# Nanobody mutations at the surface of an AIG2-like protein

The site on this target, a gamma-glutamylcyclotransferase AIG2-like domain-containing protein from Arenibacter, posed a problem of mixed chemistry. Aromatic and aliphatic side chains lay among acidic and basic ones, so a binder had to cover nonpolar surface while leaving nearby charges with either a partner or access to water. All structures and effects on binding described here came from computational prediction, not from experiment.

Target sequence: MNGKSTIKIQEGKVGMIGYGMLSSLESLEEILGRKYEDPTYWIHLSGLQRAWNFVAPNNDPNFPAEYINYESFYLKNNSAIPYEKSIFLNIIENKDIRLNCTLYFLTHEELALFDQFELGYTRIDVTDRVEEYNFENGKVYAYKALPEYEYDDINDGDKSIIEKRYLDLVLASYDKLGKEHKLEFEQSTLPHDPKLVAPVIHRKIRE

Starting nanobody (VHH): QVQLQESGGGLVQPGGSLRLSCAASGTTYNLVSAGWYRQAPGKERELVASIILSWRETYAESVEGRFTISRDNVKNTLYLQMNSLKPEDTAMYYCRDYRSGSWGQGTQVTVSS

The two are predicted to dock like this:
Amino acid sequence: MNGKSTIKIQEGKVGMIGYGMLSSLESLEEILGRKYEDPTYWIHLSGLQRAWNFVAPNNDPNFPAEYINYESFYLKNNSAIPYEKSIFLNIIENKDIRLNCTLYFLTHEELALFDQFELGYTRIDVTDRVEEYNFENGKVYAYKALPEYEYDDINDGDKSIIEKRYLDLVLASYDKLGKEHKLEFEQSTLPHDPKLVAPVIHRKIRE
Amino acid sequence: QVQLQESGGGLVQPGGSLRLSCAASGTTYNLVSAGWYRQAPGKERELVASIILSWRETYAESVEGRFTISRDNVKNTLYLQMNSLKPEDTAMYYCRDYRSGSWGQGTQVTVSS
């Protein structure tokens, strides 16, 4: 009633937020395995900010063995230098920020596919943070780092790397949305240290 | 029940190229985490290349720079482009879907002069 439209969520469906790599429809469809034919919504989440502070060891045993059974090296001056941890996007509380993002509606079974994609993250209910809409018959979720992967300060002698390919995929997702969305991404994201970004290779450990 | 079918193997001379395909059926999801493995006679099956969570690629050191893993979302098909083939690449090649744990039945690659 207060200037917000209401979305009736279709029975059996649930809202999912894309705030990084999943902000583009092409990235969503890659995981889904089908064409996404429901409306896509451009929205803001109140009191959340993007941050480069999901950090996980490259060989974390909490992850499936097939996903970590390799060694990781960043490339510098034709050398491959081992590094221990990878940095990804997260969302954190910040009451002064509004987060631009994409809203999709999926079945519960489809959302479970994204649970498997978002290793080390957990769903949080952000239904009441959506500025443009109220919702009936369902909830809206975003993926936030589990506490053991959330870091406040990454100054550990830089054994932690933002993989350039990952950063490029995130930026490409926002490029597909348009320059205005990309500008808003920059304004609602804590800047990363550019020195943490590097091209990398992943080598399968023998046996 | 996920079913995986490899194709594209064959006989090729050293330095040649092949492209392997692994088509998935019987699933409602894409192969976003999957790998190529090979087994030569008398040897254990080894990982050749994998793609993890749709974007992160890994390679055995022996194939780095020569082999490329990729996917086609429309066909739900995993590929292995094999360039600069060597006799030691001779093996039965298998794909594996990491979500289901399913294996294909394999396609033979033979590199000989």
């Amino acid at each position: 009633m207060n200037g917000k439209s209401t979305i009736k969520i279709q029975e059996g469906k649930v809202g999912m937020i894309g705030y990084g790599m999943l902000s583009s429809l092409e990235s969503l469809e890659e995981i889904l395995g089908r064409k996404y034919e429901d409306p896509t919504y451009w929205i803001h989440l109140s009191g959340l900010q993007r941050a480069w502070n999901f950090v996980a060891p490259n060989n974390d045993p909490n992850f499936p063995a097939e996903y970590i059974n390799y060694e990781s090296f960043y490339l510098k001056n034709n050398s491959a230098i081992p590094y221990e941890k990878s940095i990804f996007l997260n969302i954190i509380e910040n009451k002064d920020i509004r987060l631009n993002c994409t809203l999709y509606f999926l079945t519960h079974e489809e959302l479970a596919l994204f649970d498997q994609f978002e290793l080390g993250y957990t769903r949080i209910d952000v239904t009441d943070r959506v500025e443009e809409y109220n919702f009936e018959n369902g909830k809206v979720y975003a993926y936030k780092a589990l506490p053991e992967y959330e870091y406040d300060d990454i100054n550990d002698g830089d054994k932690s790397i933002i993989e350039k390919r990952y950063l490029d995929l995130v930026l490409a997702s926002y490029d597909k949305l348009g320059k205005e969305h990309k500008l808003e991404f920059e304004q609602s994201t804590l800047p990363h240290d550019p020195k943490l970004v590097a091209p990398v290779i992943h080598r399968k450990i023998r046996e | 029940q996920v079913q995986l079918q490899e194709s594209g193997g064959g006989l090729v001379q050293p330095g040649g190229s092949l492209r392997l395909s692994c088509a998935a059926s019987g699933t409602t999801y894409n192969l976003v985490s999957a790998g190529w493995y090979r087994q030569a006679p008398g040897k254990e099956r080894e990982l050749v290349a994998s793609i993890i969570l749709s974007w992160r690629e890994t390679y055995a050191e022996s194939v780095e720079g020569r082999f490329t893993i990729s996917r086609d979302n429309v066909k739900n098909t995993l590929y292995l482009q094999m360039n600069s083939l060597k006799p030691e690449d001779t093996a039965m090649y298998y794909c594996r879907d990491y979500r289901s744990g399913s294996w294909g039945q394999g396609t033979q690659v033979t590199v000989s002069s």

Residues were numbered sequentially along each chain, not by an antibody scheme. Each variant was made from the incumbent, the best design up to that point, and compared with it.

## Side chains of CDR1 and CDR2

The first variant carried I52→K in CDR2, where the isoleucine had rested against target Y67. It was predicted to be severely damaging, and the starting design remained the incumbent. The lysine only grazed target E66 and Y67, while binder L53 lost hold of target Y67 and L119, and binder V32 of target I31. The mutation probably traded useful nonpolar contact for a charge that found no steady partner.

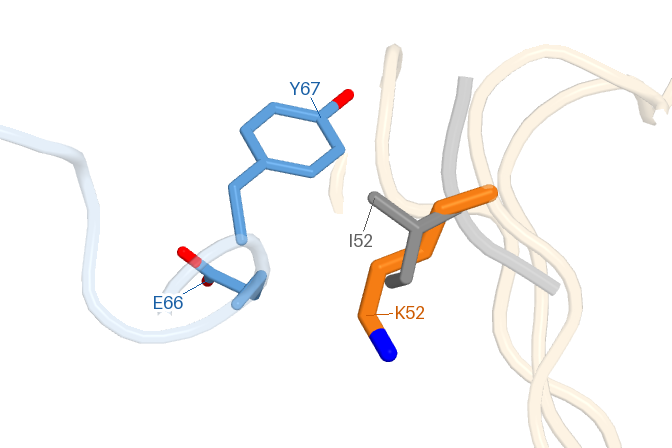
I52→K beside target E66 and Y67, with the old side chain in gray, the new one in orange and target residues in blue. Throughout, dashed lines are the polar contacts of just the one model drawn; the text follows the consensus of the predictions, so the two can differ.

In CDR1, V32→I enlarged a side chain that lay against target I31. The mutation was predicted to be tolerated but brought no gain, so it was not kept. Isoleucine made the same contact, and binder L53 slipped off target L119. Either branched aliphatic residue apparently suited this spot.

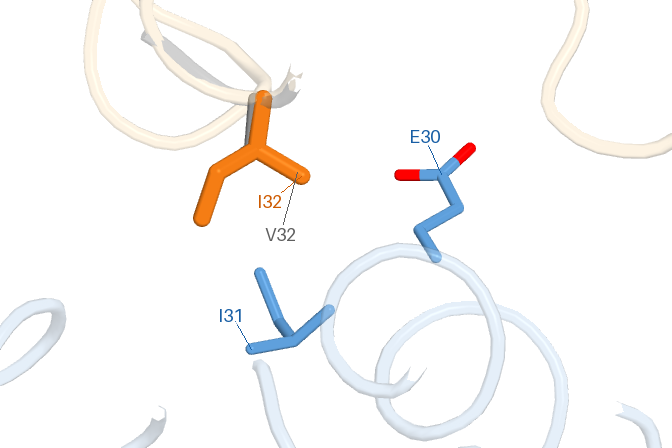
V32→I with target E30 and I31.

Y29→H in CDR1 was combined with T58→S in CDR2. The tyrosine had brushed target L113, and the threonine had leaned on target Y70 and H202. Predicted binding was essentially unchanged, and the incumbent stood. The histidine had no steady partner, the serine lay against target H202 and K204, and binder L53 again left target L119. Little seems to have been at stake in these exchanges, although opposing effects could have cancelled.

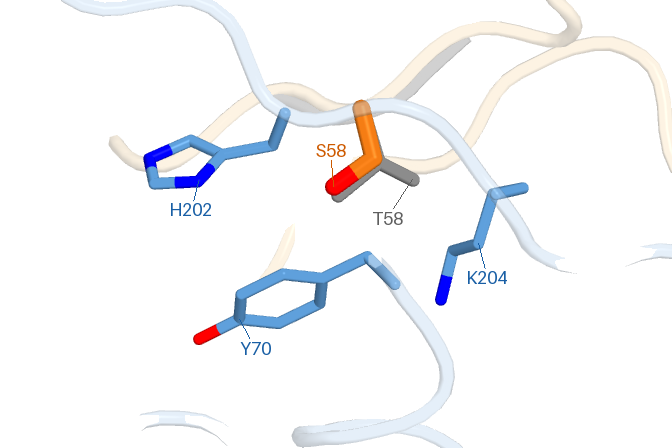
T58→S with target Y70, H202 and K204.

## The tip of CDR2

W55→V replaced a tryptophan that had nestled among target M21, F88, E163, Y166 and L169, with its backbone hydrogen-bonded to target R165. The mutation was predicted to weaken binding sharply and was discarded. The complex could no longer be modelled reliably, so no new contacts could be assigned. Valine is hydrophobic, but was presumably far too small to fill the space occupied by the indole ring.

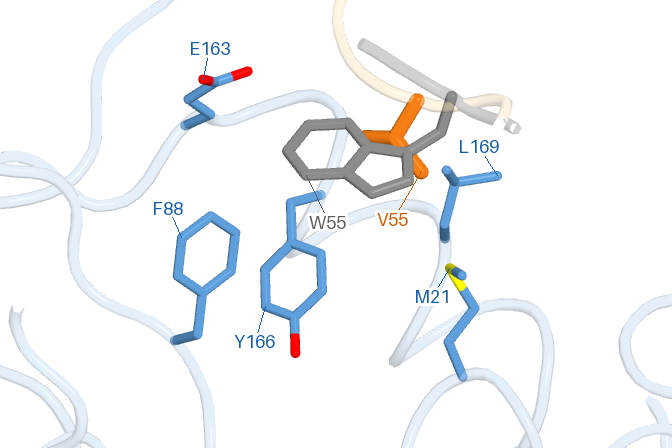
W55→V with target M21, F88, E163, Y166 and L169.

The next variant paired L53→F with R96→M in CDR3. The leucine had contacted target Y67, F117 and L119, and the arginine had formed a salt bridge with target E66. Together the mutations were predicted to be damaging, and neither was kept. Phenylalanine retained the leucine's partners, but methionine found none, and binder S33 lost its hydrogen bond to target Y67. The missing salt bridge was a plausible cause, though the bulkier ring could also have contributed.

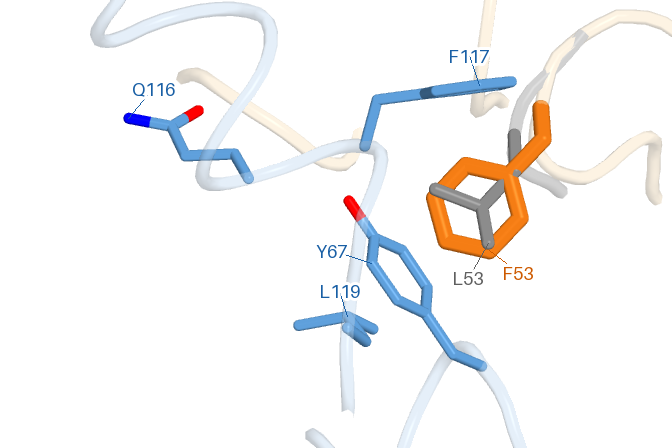
L53→F with target Y67, Q116, F117 and L119.

W55→E and E57→L together altered the tryptophan in the largely nonpolar pocket and a glutamate that had paired with target R165. A large loss of binding was predicted, leaving the incumbent in place. No dependable binding geometry emerged. A carboxylate would be poorly suited to that pocket, and leucine cannot form a salt bridge, but the two effects could not be separated.

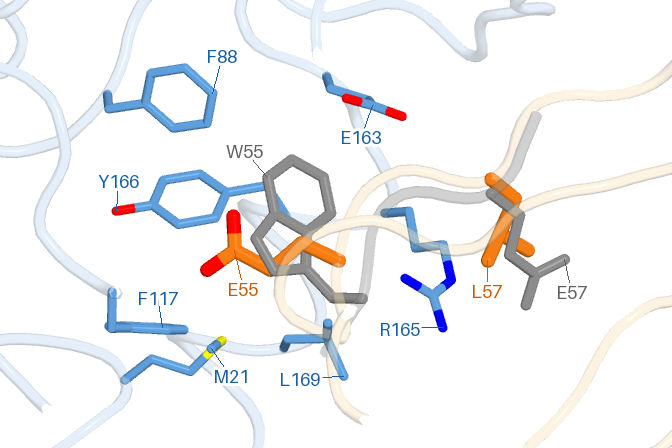
W55→E and E57→L with target M21, F88, F117, E163, R165, Y166 and L169.

S54→T added a methyl group to a serine that had sat against target E30. This mutation was predicted to be advantageous, and the variant became the incumbent. The threonine made only light contact with target M21, E30, I31 and F117. Binder W55 gained contact with target R165, while binder L53 left target L119. The branched side chain may have filled a small gap or steadied the loop, but the contacts alone did not clearly explain the gain.

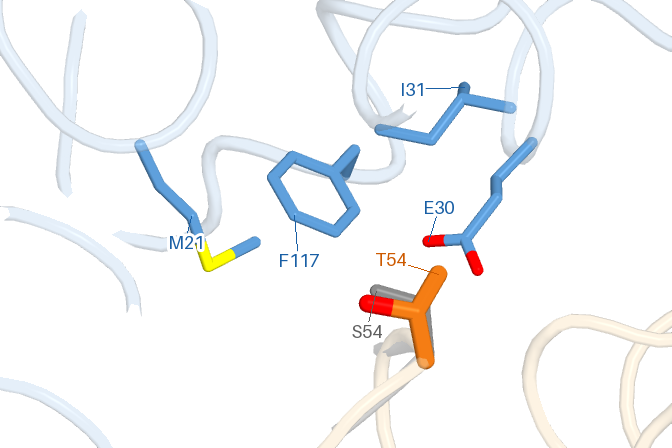
S54→T with target M21, E30, I31 and F117.

I52→R was then combined with the reversion T54→S, changing the isoleucine on target Y67 and the lightly engaged threonine. The variant was predicted to weaken binding greatly, so I52 and T54 stayed. The arginine reached target Y67 and L119 and hydrogen-bonded to the backbone of target F117, and the serine formed hydrogen bonds to target E30 and R165. However, binder L53 and Y98 both came away from target Y67. The reversion presumably cost something, but the earlier lysine result suggested that a long cationic side chain at position 52 also disturbed the packing around this tyrosine.

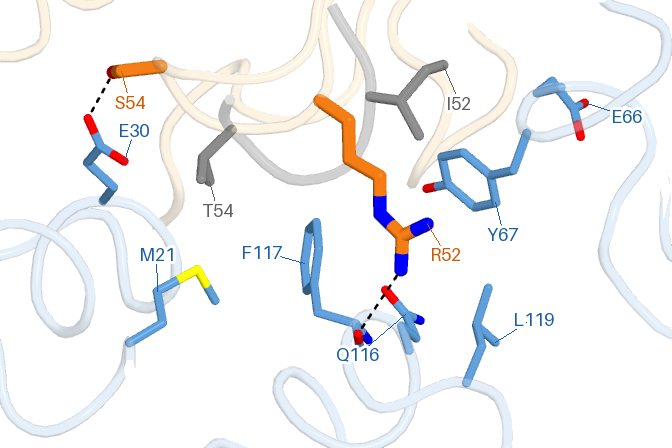
I52→R and T54→S with target M21, E30, E66, Y67, Q116, F117 and L119.

## CDR3

R99→E reversed the charge of a residue that had hydrogen-bonded to target Q116. The reversal was predicted to be tolerated, with no advantage, and was not carried forward. The glutamate made only glancing contact with target Q116, and binder N73 gained a hydrogen bond to the backbone of target E29. The arginine's bond was probably worth little, as is common where water can substitute for a partner.

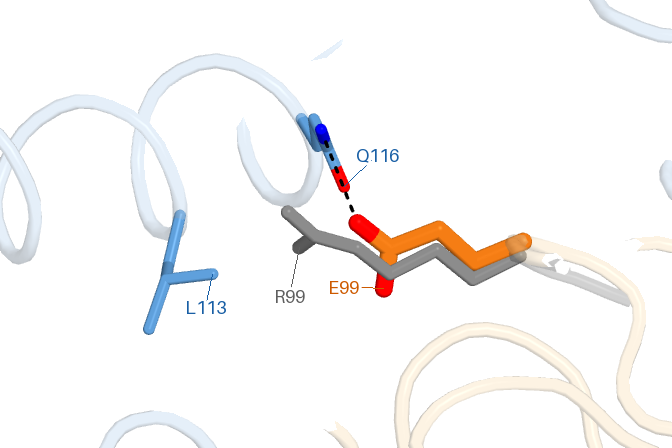
R99→E with target L113 and Q116.

The adjacent mutation, Y98→R, removed a ring that had lain against target E66 and Y67. It was predicted to be highly damaging, and the tyrosine was retained. The arginine ended up near the like charge of target K204. Binder S33 lost both its hydrogen bond and its packing with target Y67, and binder R96 lost its salt bridge to target E66. Charge repulsion and the loss of a ring that supported neighbouring contacts were both likely factors.

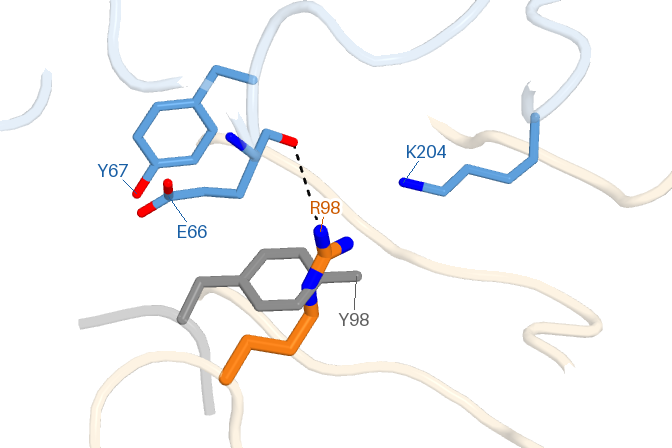
Y98→R with target E66, Y67 and K204.

## The CDR2 strand and the CDR1 rim

E57→D and Y59→T shortened two side chains of CDR2. The glutamate had paired with target R165, and the tyrosine's backbone had hydrogen-bonded to the backbone of target H202 and K204. This variant was predicted to weaken binding and was set aside. The salt bridge and backbone bonds survived, but binder W55 lost its packing against target R165. The shorter acid may have shifted that arginine, or the strand may have lost support from the aromatic ring; neither mutation was tested alone.

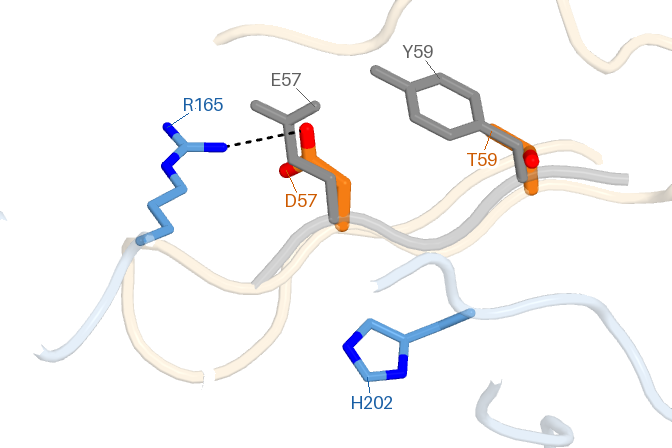
E57→D and Y59→T with target R165 and H202.

Another variant joined I52→K to W55→N, replacing the isoleucine on target Y67 and the pocket-filling tryptophan. The pair was predicted to be severely damaging, and the incumbent was unchanged. The nanobody could not be placed on the target with any certainty. The lysine had already been unfavorable alone, so the asparagine's share was unknown, although a small polar residue would be expected to fill the pocket poorly.

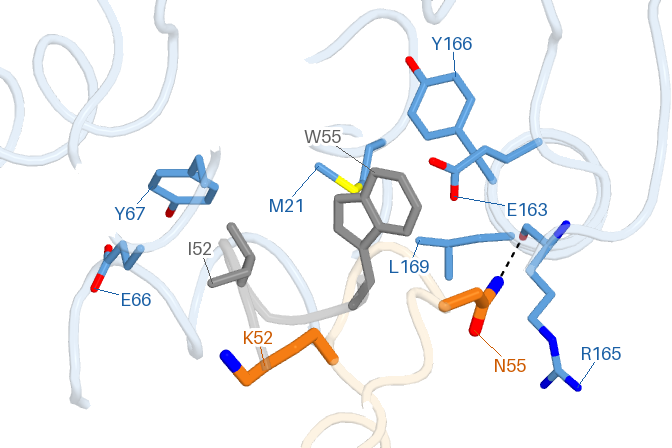
I52→K and W55→N with target M21, E66, Y67, E163, R165, Y166 and L169.

In CDR1, T28→D and N30→E introduced two acids. The threonine had skimmed target L32 and G33, and the asparagine had hydrogen-bonded to the backbone of target E30. Binding was predicted to weaken greatly, and both mutations were dropped. The aspartate made no lasting contact, and the glutamate lay against target G33 without the original hydrogen bond. Binder W55 also lost its packing against target R165. Negative charge near target E29 and E30 was a likely liability, which new hydrogen bonds from binder R71 and N73 to their backbone did not offset.

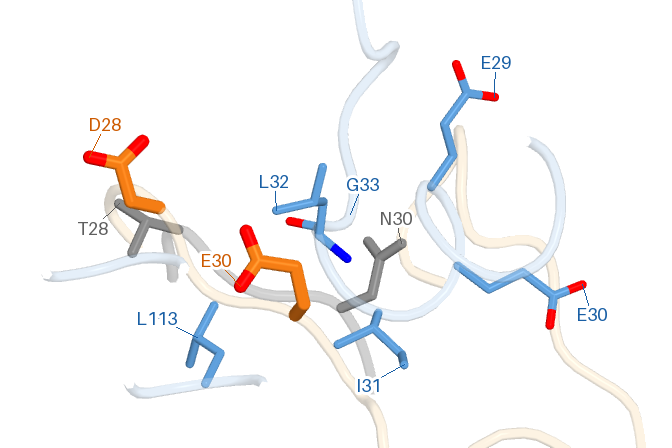
T28→D and N30→E with target E29, E30, I31, L32, G33 and L113.

R56→L replaced a CDR2 arginine that had hydrogen-bonded to target Y70, S86 and H202 and formed a salt bridge with target E163. The prediction was for much weaker binding, so the arginine stayed. Leucine still touched target Y70 and H202 but made none of the polar interactions, and binder W55 lost its packing against target R165. Nonpolar contact apparently could not replace a guanidinium group that satisfied several polar partners at once.

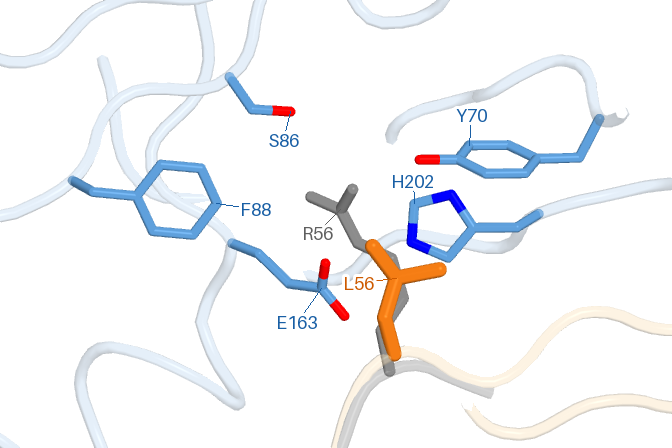
R56→L with target Y70, S86, F88, E163 and H202.

T58→V and Y59→W changed the threonine against target Y70 and H202 and the tyrosine whose backbone paired with target H202 and K204. The combination was predicted to strengthen binding, and this variant became the incumbent. Valine kept the threonine's contacts and added target R203, while tryptophan preserved the backbone pairing. In the binder framework, E46 and E61 gained salt bridges to target K204 and R206, respectively, and A60 settled against target K204. Both new residues suit β-strands and may have seated this edge more closely, but neither could be credited individually.

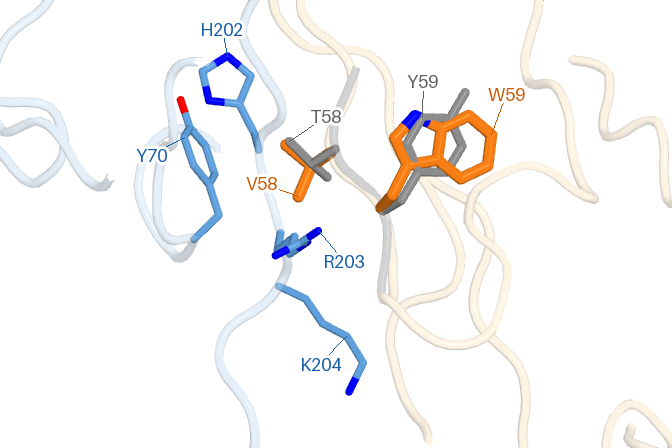
T58→V and Y59→W with target Y70, H202, R203 and K204.

## The whole interface

The best design overall carried S54→T, T58→V and Y59→W. Its interface was modelled with confidence, and it was predicted to bind far more strongly than the starting nanobody.

Final sequence: QVQLQESGGGLVQPGGSLRLSCAASGTTYNLVSAGWYRQAPGKERELVASIILTWREVWAESVEGRFTISRDNVKNTLYLQMNSLKPEDTAMYYCRDYRSGSWGQGTQVTVSS

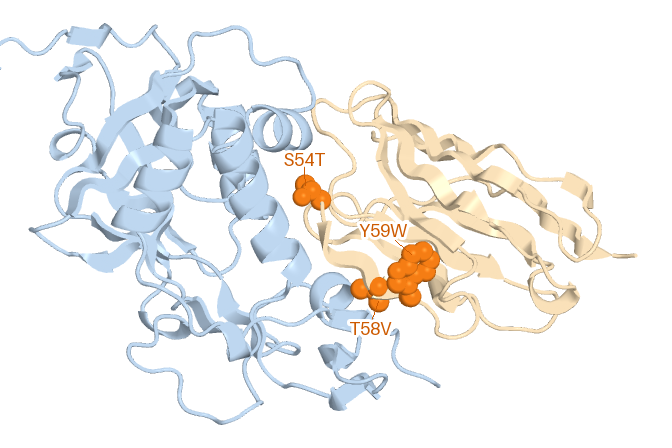
The final complex, with the target in pale blue, the binder in pale orange and side chains that differ from the start as orange spheres.

The predictions favored an interface carried mainly by CDR2, with a large aromatic at binder position 55 in the pocket lined by target M21, F88, Y166 and L169, and an arginine at 56 for the polar cluster around target E163. Target Y67 was best served by an aliphatic residue at binder position 52 and an aromatic at 98. Threonine was preferred to serine at 54, and valine at 58 with tryptophan at 59 was favored as a pair along the target's basic strand. The salt bridges from binder E57 and R96 appeared worth keeping, though neither was tested alone, whereas positions 32 and 99 allowed some latitude. The predictions argued against shrinking W55, removing the polar head of R56, placing positive charge at 52 or 98, and adding acids at 28 and 30 together.